Student: A loop leucine sits amid this site on Pediococcus flavodoxin. How does the nanobody meet it?

Target: MEIAYFTHAEDGNTEILMRKIAGQLNLPTNRIIPKKPYPISYEALVERAKDEHEHSIFPEASINHEISDDVLILGTPIWFDELPNVVKRFLKEQLVAPRVIYPFCTSEGSGLGNSINELKAIFPDTEIKLGLAVQGSKVDKADQAVANWLEQLNLI

Starting nanobody: QLQLVESGGGLVQAGGSLRLSCTASGSTDNMGWFRQGPGKEREFVAVISGSGDRTYYVDSVKGRFTISRDNAKNTLYLQMNSLKSEDTAVYYCAAPGYRTTSYAYWGKGTRVTVSS

Predicted starting complex, target first:
């Protein structure tokens, strides 16, 4: 079992949420790294993410090691009610599908959005477990939400 | 329709080696090997990316089996070394459907029997 996650920045909300989950489970982490880094400024990030969404641009990403065919905890922000296009491409390019995915996300209010349906389409034989959605402005206070989620899943 | 034909199966002594081939009727992306032992469900063995630059193996074959491909011949290979009796199975070549990791195209299989 490992955590794979995408975050646009090392100090971003998805990174913070990932660290809370990894800390409670004592698990290795595996960052999905875009080949072309996303902009630092919020306005430039939103403009690039909007351009990718509207024009069906799927940027390339890499990871330190291949994901396994077993259990994956998968973290991502939700952009425009969906998985980021960089995450969609990365997942579609995997050599193997995990048997089980535990999804978590950060968003500005959409929750998981359409991401569960997108994961099922990419990995039709994978069991997609109950996901955690945390609003980005609340990630610093998410310790109890993480604990509750992990207890519901019998992971702690 | 993409068609896949395996060959190279046979009887081999434990500790021996065997090389399987799979010829595809056209260009493919990722390709994989699966196997089904007597009374068991079909299980994943190995996969290789379309370009051949990425591979993944089930733990039980790591260090013993090597997946490779020759895209000029539309051919996938499985080099099996240090064979064990638990490697006895029908071996299947497979290719995924468009934009999924689900395998949609399967060969008929080639039988490998490992004797002690």
């Amino acid at each position: 079992m490992e955590i794979a996650y995408f975050t646009h920045a090392e100090d971003g909300n998805t990174e913070i949420l990932m660290r809370k989950i990894a800390g409670q489970l004592n698990l290795p982490t595996n960052r999905i790294i875009p080949k072309k880094p996303y902009p630092i400024s919020y306005e430039a990030l939103v403009e690039r993410a909007k351009d990718e969404h509207e024009h069906s641009i799927f940027p390339e990403a890499s990871i330190n090691h291949e994901i396994s065919d077993d259990v994956l905890i998968l973290g991502t922000p939700i952009w425009f009610d969906e998985l980021p296009n960089v995450v969609k491409r990365f997942l579609k390019e995997q050599l193997v599908a995990p048997r089980v995915i535990y999804p978590f996300c950060t968003s500005e209010g959409s929750g998981l959005g359409n991401s569960i349906n997108e994961l099922k389409a990419i990995f039709p034989d994978t069991e997609i477990k109950l996901g955690l959605a945390v609003q980005g402005s609340k990630v610093d206070k998410a310790d109890q939400a993480v604990a509750n989620w992990l207890e519901q899943l019998n992971l702690i | 329709q993409l068609q896949l034909v395996e060959s190279g199966g046979g009887l081999v002594q434990a500790g021996g080696s065997l090389r399987l081939s799979c010829t595809a009727s056209g260009s493919t992306d990722n390709m994989g090997w699966f196997r089904q032992g007597p009374g068991k469900e079909r299980e994943f063995v190995a996969v290789i990316s379309g370009s051949g630059d990425r591979t993944y193996y089930v733990d039980s074959v790591k260090g013993r089996f090597t997946i490779s491909r020759d895209n000029a011949k539309n051919t996938l290979y499985l080099q099996m070394n240090s064979l064990k009796s638990e490697d006895t199975a029908v071996y299947y070549c497979a290719a995924p459907g468009y934009r999924t990791t689900s395998y949609a195209y399967w060969g008929k299989g080639t039988r490998v029997t490992v004797s002690s």

Tutor: Numbering each chain sequentially, that is target Leu95, against which binder Val47 and Arg54 rest. Arg54 also forms a salt bridge with target Glu66 and hydrogen-bonds to target Glu93's backbone. Binder Phe44 and Tyr56 meet target Val96, while binder Thr101 and Ser102 reach target Phe123 and Asp125. All structures and outcomes here are computed predictions, not measurements.

Student: Does changing the binder's threonine 100 to arginine help or hurt?

Tutor: It hurts predicted binding greatly. Thr100 has no steady target contact, so lost contacts cannot explain why the mutant has no reliable pose. Arginine may simply need too much room.

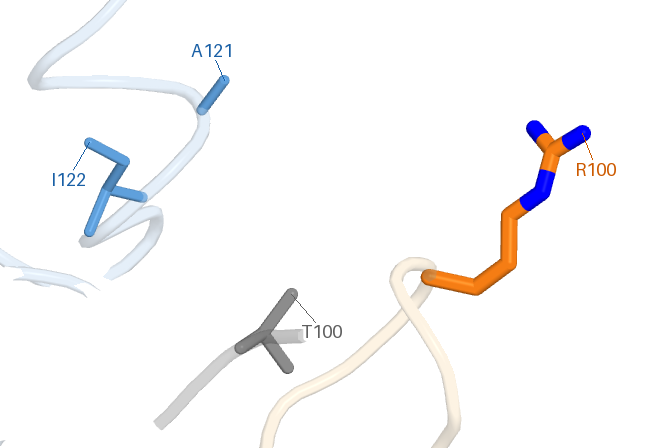
Threonine 100 to arginine, overlaid near target Ala121 and Ile122, with the old side chain gray, the new orange and target residues blue. Each close-up shows one of several predicted models, with close polar atoms joined by dashes; the text counts only contacts that most of the models share.

Student: With valine 47 to leucine, threonine 55 to alanine and tyrosine 56 to leucine, is binding more or less avid?

Tutor: Far less avid, by prediction, and no convincing pose emerges. Binder Thr55 only grazes the target, but Val47 meets target Leu95, and Tyr56 lies against target Ser68 and Val96. Leucine cannot replace the tyrosine's hydrogen bond to target Asp69, which may contribute.

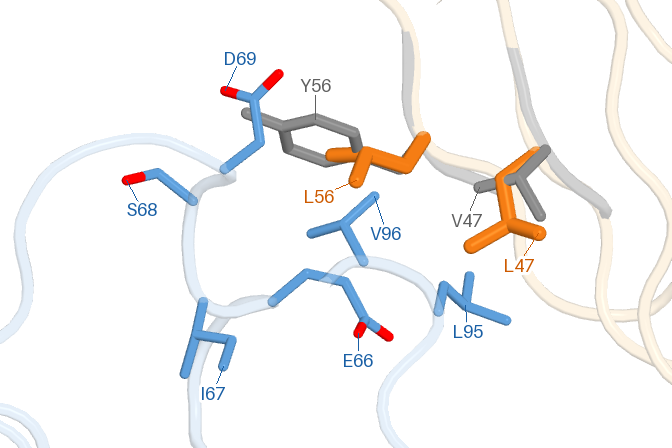
Tyrosine 56 and valine 47 to leucine, overlaid near target Asp69, Leu95 and Val96.

Student: Do serine 49 to isoleucine, tyrosine 56 to valine and threonine 101 to leucine enhance binding?

Tutor: No, predicted binding falls sharply, leaving the starting design as the incumbent. The mutant cannot be placed confidently. It removes the same tyrosine ring and alters binder Thr101, which meets target Phe123; either could matter.

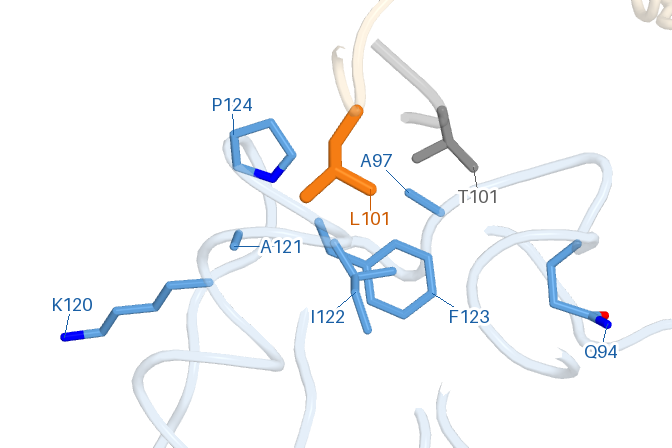
Threonine 101 to leucine, overlaid near target Ile122 and Phe123.

Student: Do serine 49 to alanine, arginine 99 to leucine and alanine 104 to aspartate help or hurt?

Tutor: They help greatly in the prediction, and this becomes the incumbent. Binder Arg99 has no steady partner, whereas Leu99 settles against target Phe58, plausibly shielding its hydrophobic ring. Position 49 still brushes target Leu95, and 104 still lacks steady contact.

Elsewhere, binder Asp29 gains a salt bridge with target Lys92, Asn30 bonds to target Gln94's backbone, and Arg54 meets target Ile63. Binder Phe44 leaves target Val96, and Tyr56 leaves target Ser68. No single change can take the credit.

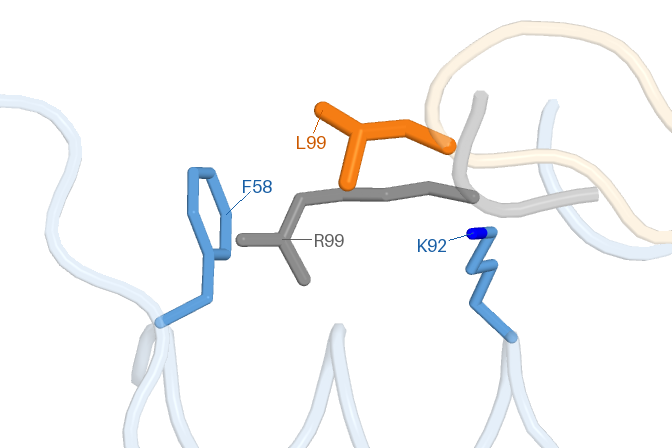
Arginine 99 to leucine, overlaid near target Phe58 and Lys92.

Student: With threonine 55 to tyrosine, leucine 99 to phenylalanine and threonine 101 to tryptophan, is binding more or less avid?

Tutor: Much less avid, as modelled. Binder Thr101 hydrogen-bonds to target Ile122's backbone through both side chain and backbone. Tryptophan reaches more hydrophobic surface but loses those bonds. The pose shifts, binder Phe99 leaves target Phe58, and the salt bridge to target Lys92 disappears, while binder Tyr55 stays marginal. Bulk seems a poor substitute for fit.

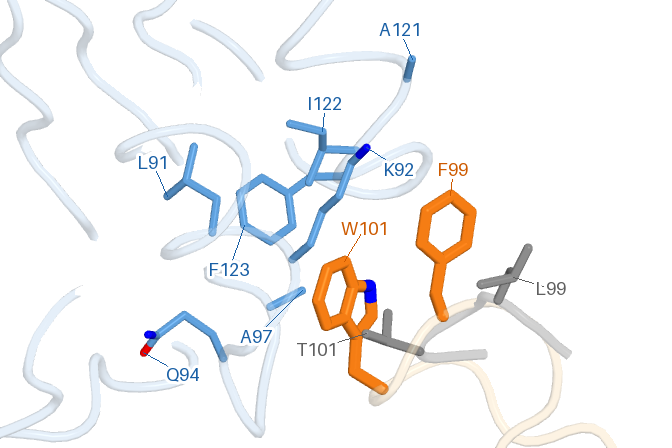
Threonine 101 to tryptophan and leucine 99 to phenylalanine, overlaid near target Lys92, Ile122 and Phe123.

Student: Does glycine 97 to aspartate enhance binding?

Tutor: No, it greatly reduces predicted binding and leaves the pose uncertain. Binder Gly97 has no steady partner, so contacts offer no explanation. Perhaps the loop needs glycine's flexibility.

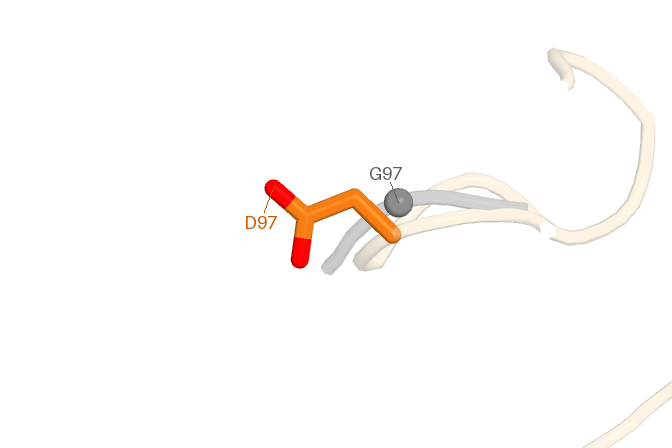
Glycine 97 to aspartate, overlaid with no target residue close enough to draw.

Student: Does serine 102 to arginine help or hurt?

Tutor: It helps predicted binding and joins the incumbent. Both side chains lie against target Pro124. Arginine's longer chain may cover that ring better, though the contacts do not establish why. Binder Asp29 also comes near the like-charged target Glu93.

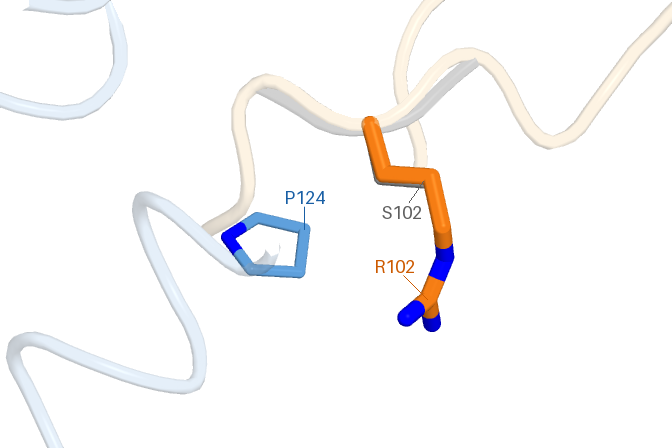
Serine 102 to arginine beside target Pro124.

Student: On this incumbent, does threonine 100 to arginine make binding more or less avid?

Tutor: Far less avid again, the prediction says, with no dependable pose. Binder Thr100 now hydrogen-bonds to the backbone of target Ala121 and Ile122. A short hydroxyl side chain probably suits that close approach better than arginine.

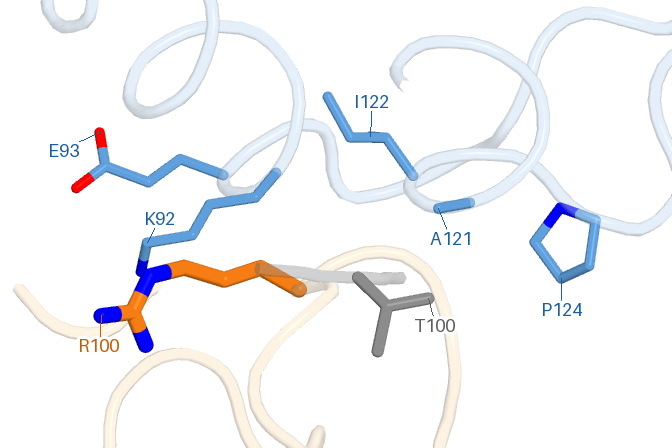
Threonine 100 to arginine, overlaid near target Lys92, Ala121 and Ile122.

Student: Do asparagine 30 to leucine, threonine 100 to phenylalanine and arginine 102 to methionine enhance binding?

Tutor: No, computed binding drops steeply, and placement is unresolved. Binder Asn30 bonds to the backbone of target Glu93 and Gln94. Nonpolar side chains can replace neither those bonds nor binder Thr100's, a likely cost whatever methionine does near target Pro124.

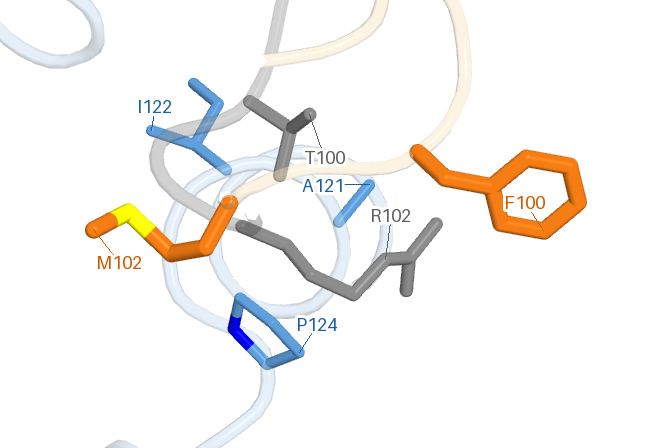
Threonine 100 to phenylalanine and arginine 102 to methionine, overlaid near target Ala121, Ile122 and Pro124.

Student: Do asparagine 30 to aspartate, arginine 54 to tyrosine and threonine 101 to glycine help or hurt?

Tutor: They hurt badly in the prediction, giving no trustworthy pose. Aspartate lacks asparagine's hydrogen-bond donor, tyrosine cannot form the salt bridge with target Glu66, and glycine offers target Phe123 no side chain. Any could be responsible.

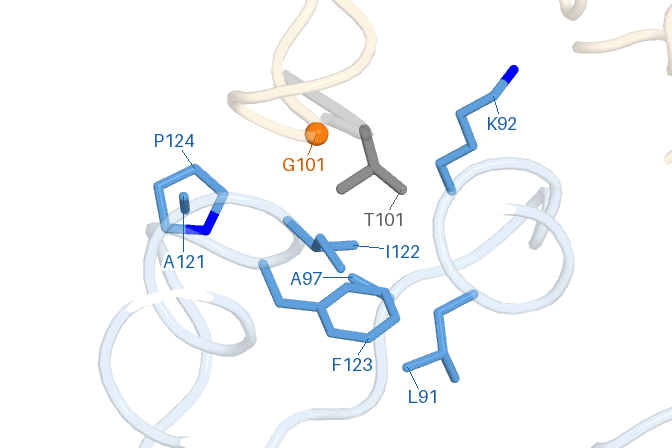
Threonine 101 to glycine, overlaid near target Lys92, Ile122 and Phe123.

Student: With aspartate 29 to tryptophan, threonine 55 to tryptophan and tyrosine 56 to asparagine, is binding more or less avid?

Tutor: It is expected to be far less avid. Binder Trp29 trades the salt bridge for packing against target Phe58, Arg89 and Lys92, and binder Gly97 gains a backbone bond to that lysine. But binder Asn56 only skims target Leu95 and Val96, which tyrosine covers, and Trp55 remains peripheral. The gains apparently cannot repay the losses.

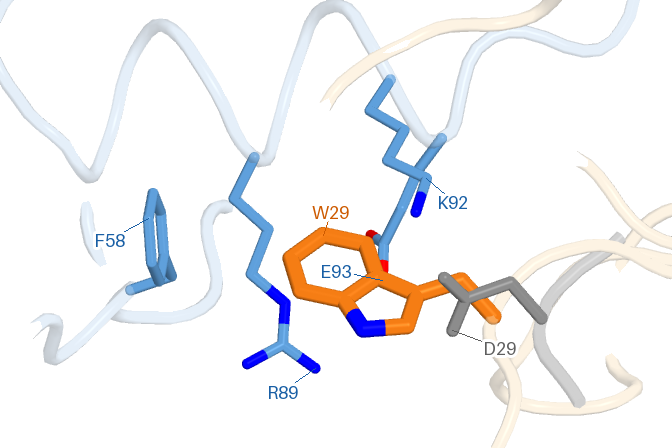
Aspartate 29 to tryptophan beside target Phe58, Arg89 and Lys92.

Student: Do arginine 54 to lysine, tyrosine 98 to phenylalanine and threonine 101 to aspartate enhance binding?

Tutor: No, modelled binding is much weaker, without a settled pose. Lysine keeps the charge but may not span target Glu66 and Glu93 as arginine does, and aspartate would put charge beside target Phe123. Binder Tyr98 has only a glancing contact with target Phe58 to lose.

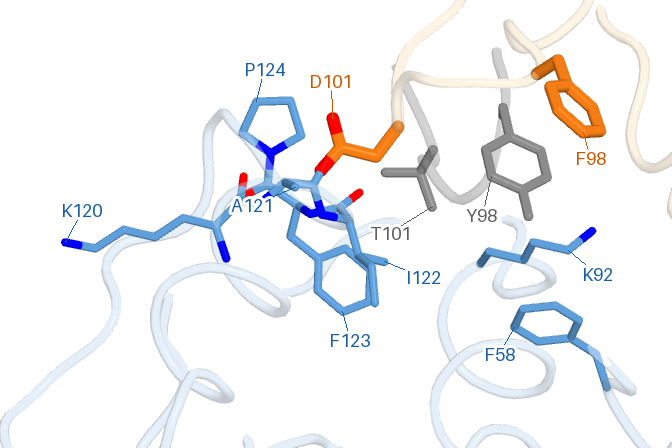
Threonine 101 to aspartate and tyrosine 98 to phenylalanine, overlaid near target Phe58, Ile122 and Phe123.

Student: Do leucine 99 to proline, threonine 100 to serine and arginine 102 to serine help or hurt?

Tutor: They hurt predicted binding severely. Binder Pro99 loses target Phe58, Ser100 switches its bonding to target Lys92's backbone, and Ser102 merely brushes target Pro124 and Asp125. Binder Asp29's salt bridge also goes. Keeping a hydroxyl at 100 seems insufficient when its neighbours change.

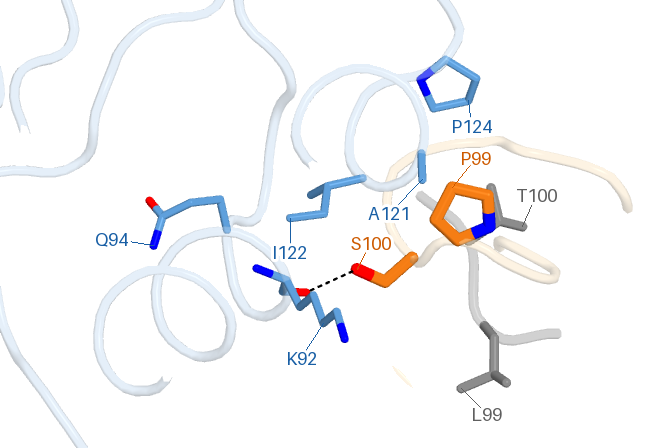
Threonine 100 to serine and leucine 99 to proline, overlaid near target Lys92, Ala121 and Ile122.

Student: With leucine 99 to proline, threonine 100 to tyrosine and threonine 101 to serine, is binding more or less avid?

Tutor: Far less avid by prediction, with no clear placement. These positions hold target Phe58 and Ala121 through Phe123. Proline restricts the backbone, tyrosine adds bulk and serine removes a methyl group, so the loop may no longer fit.

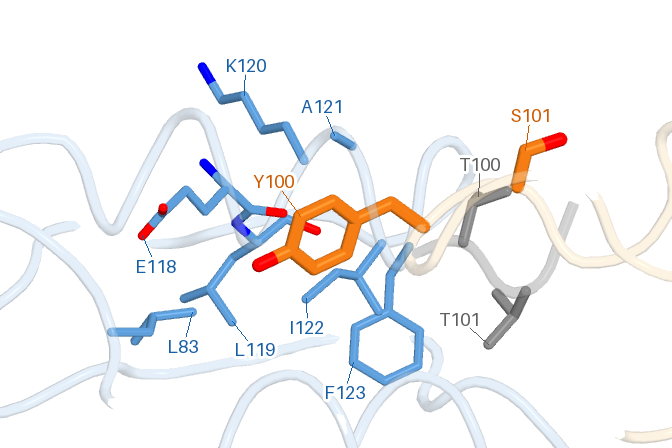
Threonine 101 to serine and threonine 100 to tyrosine, overlaid near target Ala121, Ile122 and Phe123.

Student: Do aspartate 29 to asparagine, asparagine 30 to serine and tyrosine 56 to proline enhance binding?

Tutor: No, they reduce expected binding greatly, and the pose is doubtful. The mutant removes the charge facing target Lys92, shortens the side chain reaching target Glu93 and Gln94, and loses the ring over target Leu95 and Val96. Their effects cannot be separated.

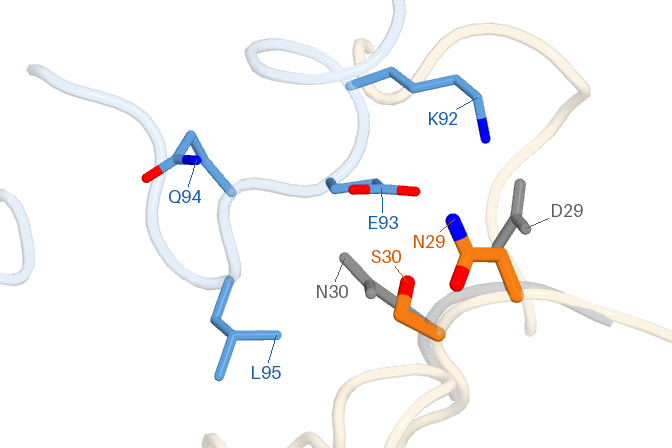
Asparagine 30 to serine and aspartate 29 to asparagine, overlaid near target Lys92, Glu93 and Gln94.

Student: Which design is best overall?

Tutor: The one carrying serine 49 to alanine, arginine 99 to leucine, serine 102 to arginine and alanine 104 to aspartate. It is predicted to bind far better than the start, with moderate confidence in its interface.

Final nanobody: QLQLVESGGGLVQAGGSLRLSCTASGSTDNMGWFRQGPGKEREFVAVIAGSGDRTYYVDSVKGRFTISRDNAKNTLYLQMNSLKSEDTAVYYCAAPGYLTTRYDYWGKGTRVTVSS

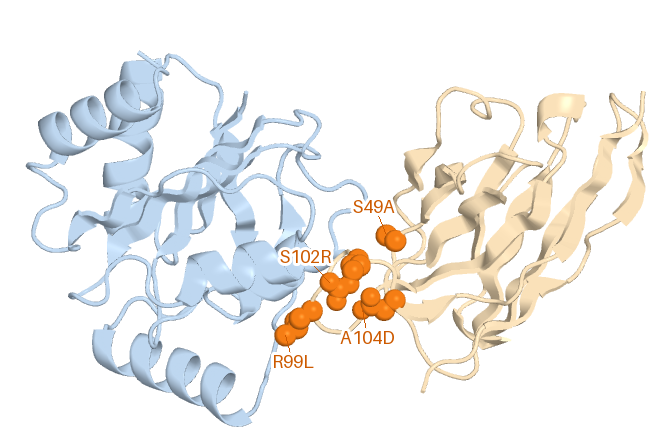
The final complex, with the target pale blue, the binder pale orange and side chains differing from the start as orange spheres.

Student: What does this target want from a binder?

Tutor: The predictions favor compact polar side chains that bond to its backbone: binder Asn30 for target Glu93 and Gln94, and binder Thr100 and Thr101 around target Ala121 and Ile122. They favor complementary charges, with binder Asp29 facing target Lys92 and Arg54 facing target Glu66. Packing comes from binder Val47 and Tyr56 around target Leu95 and Val96, Leu99 on target Phe58, and Arg102 along target Pro124.

They disfavor arginine at binder position 100 and aspartate at 97. Bulk or negative charge at 101 and losing the ring at 56 also look worth avoiding, though that evidence comes only from combined changes.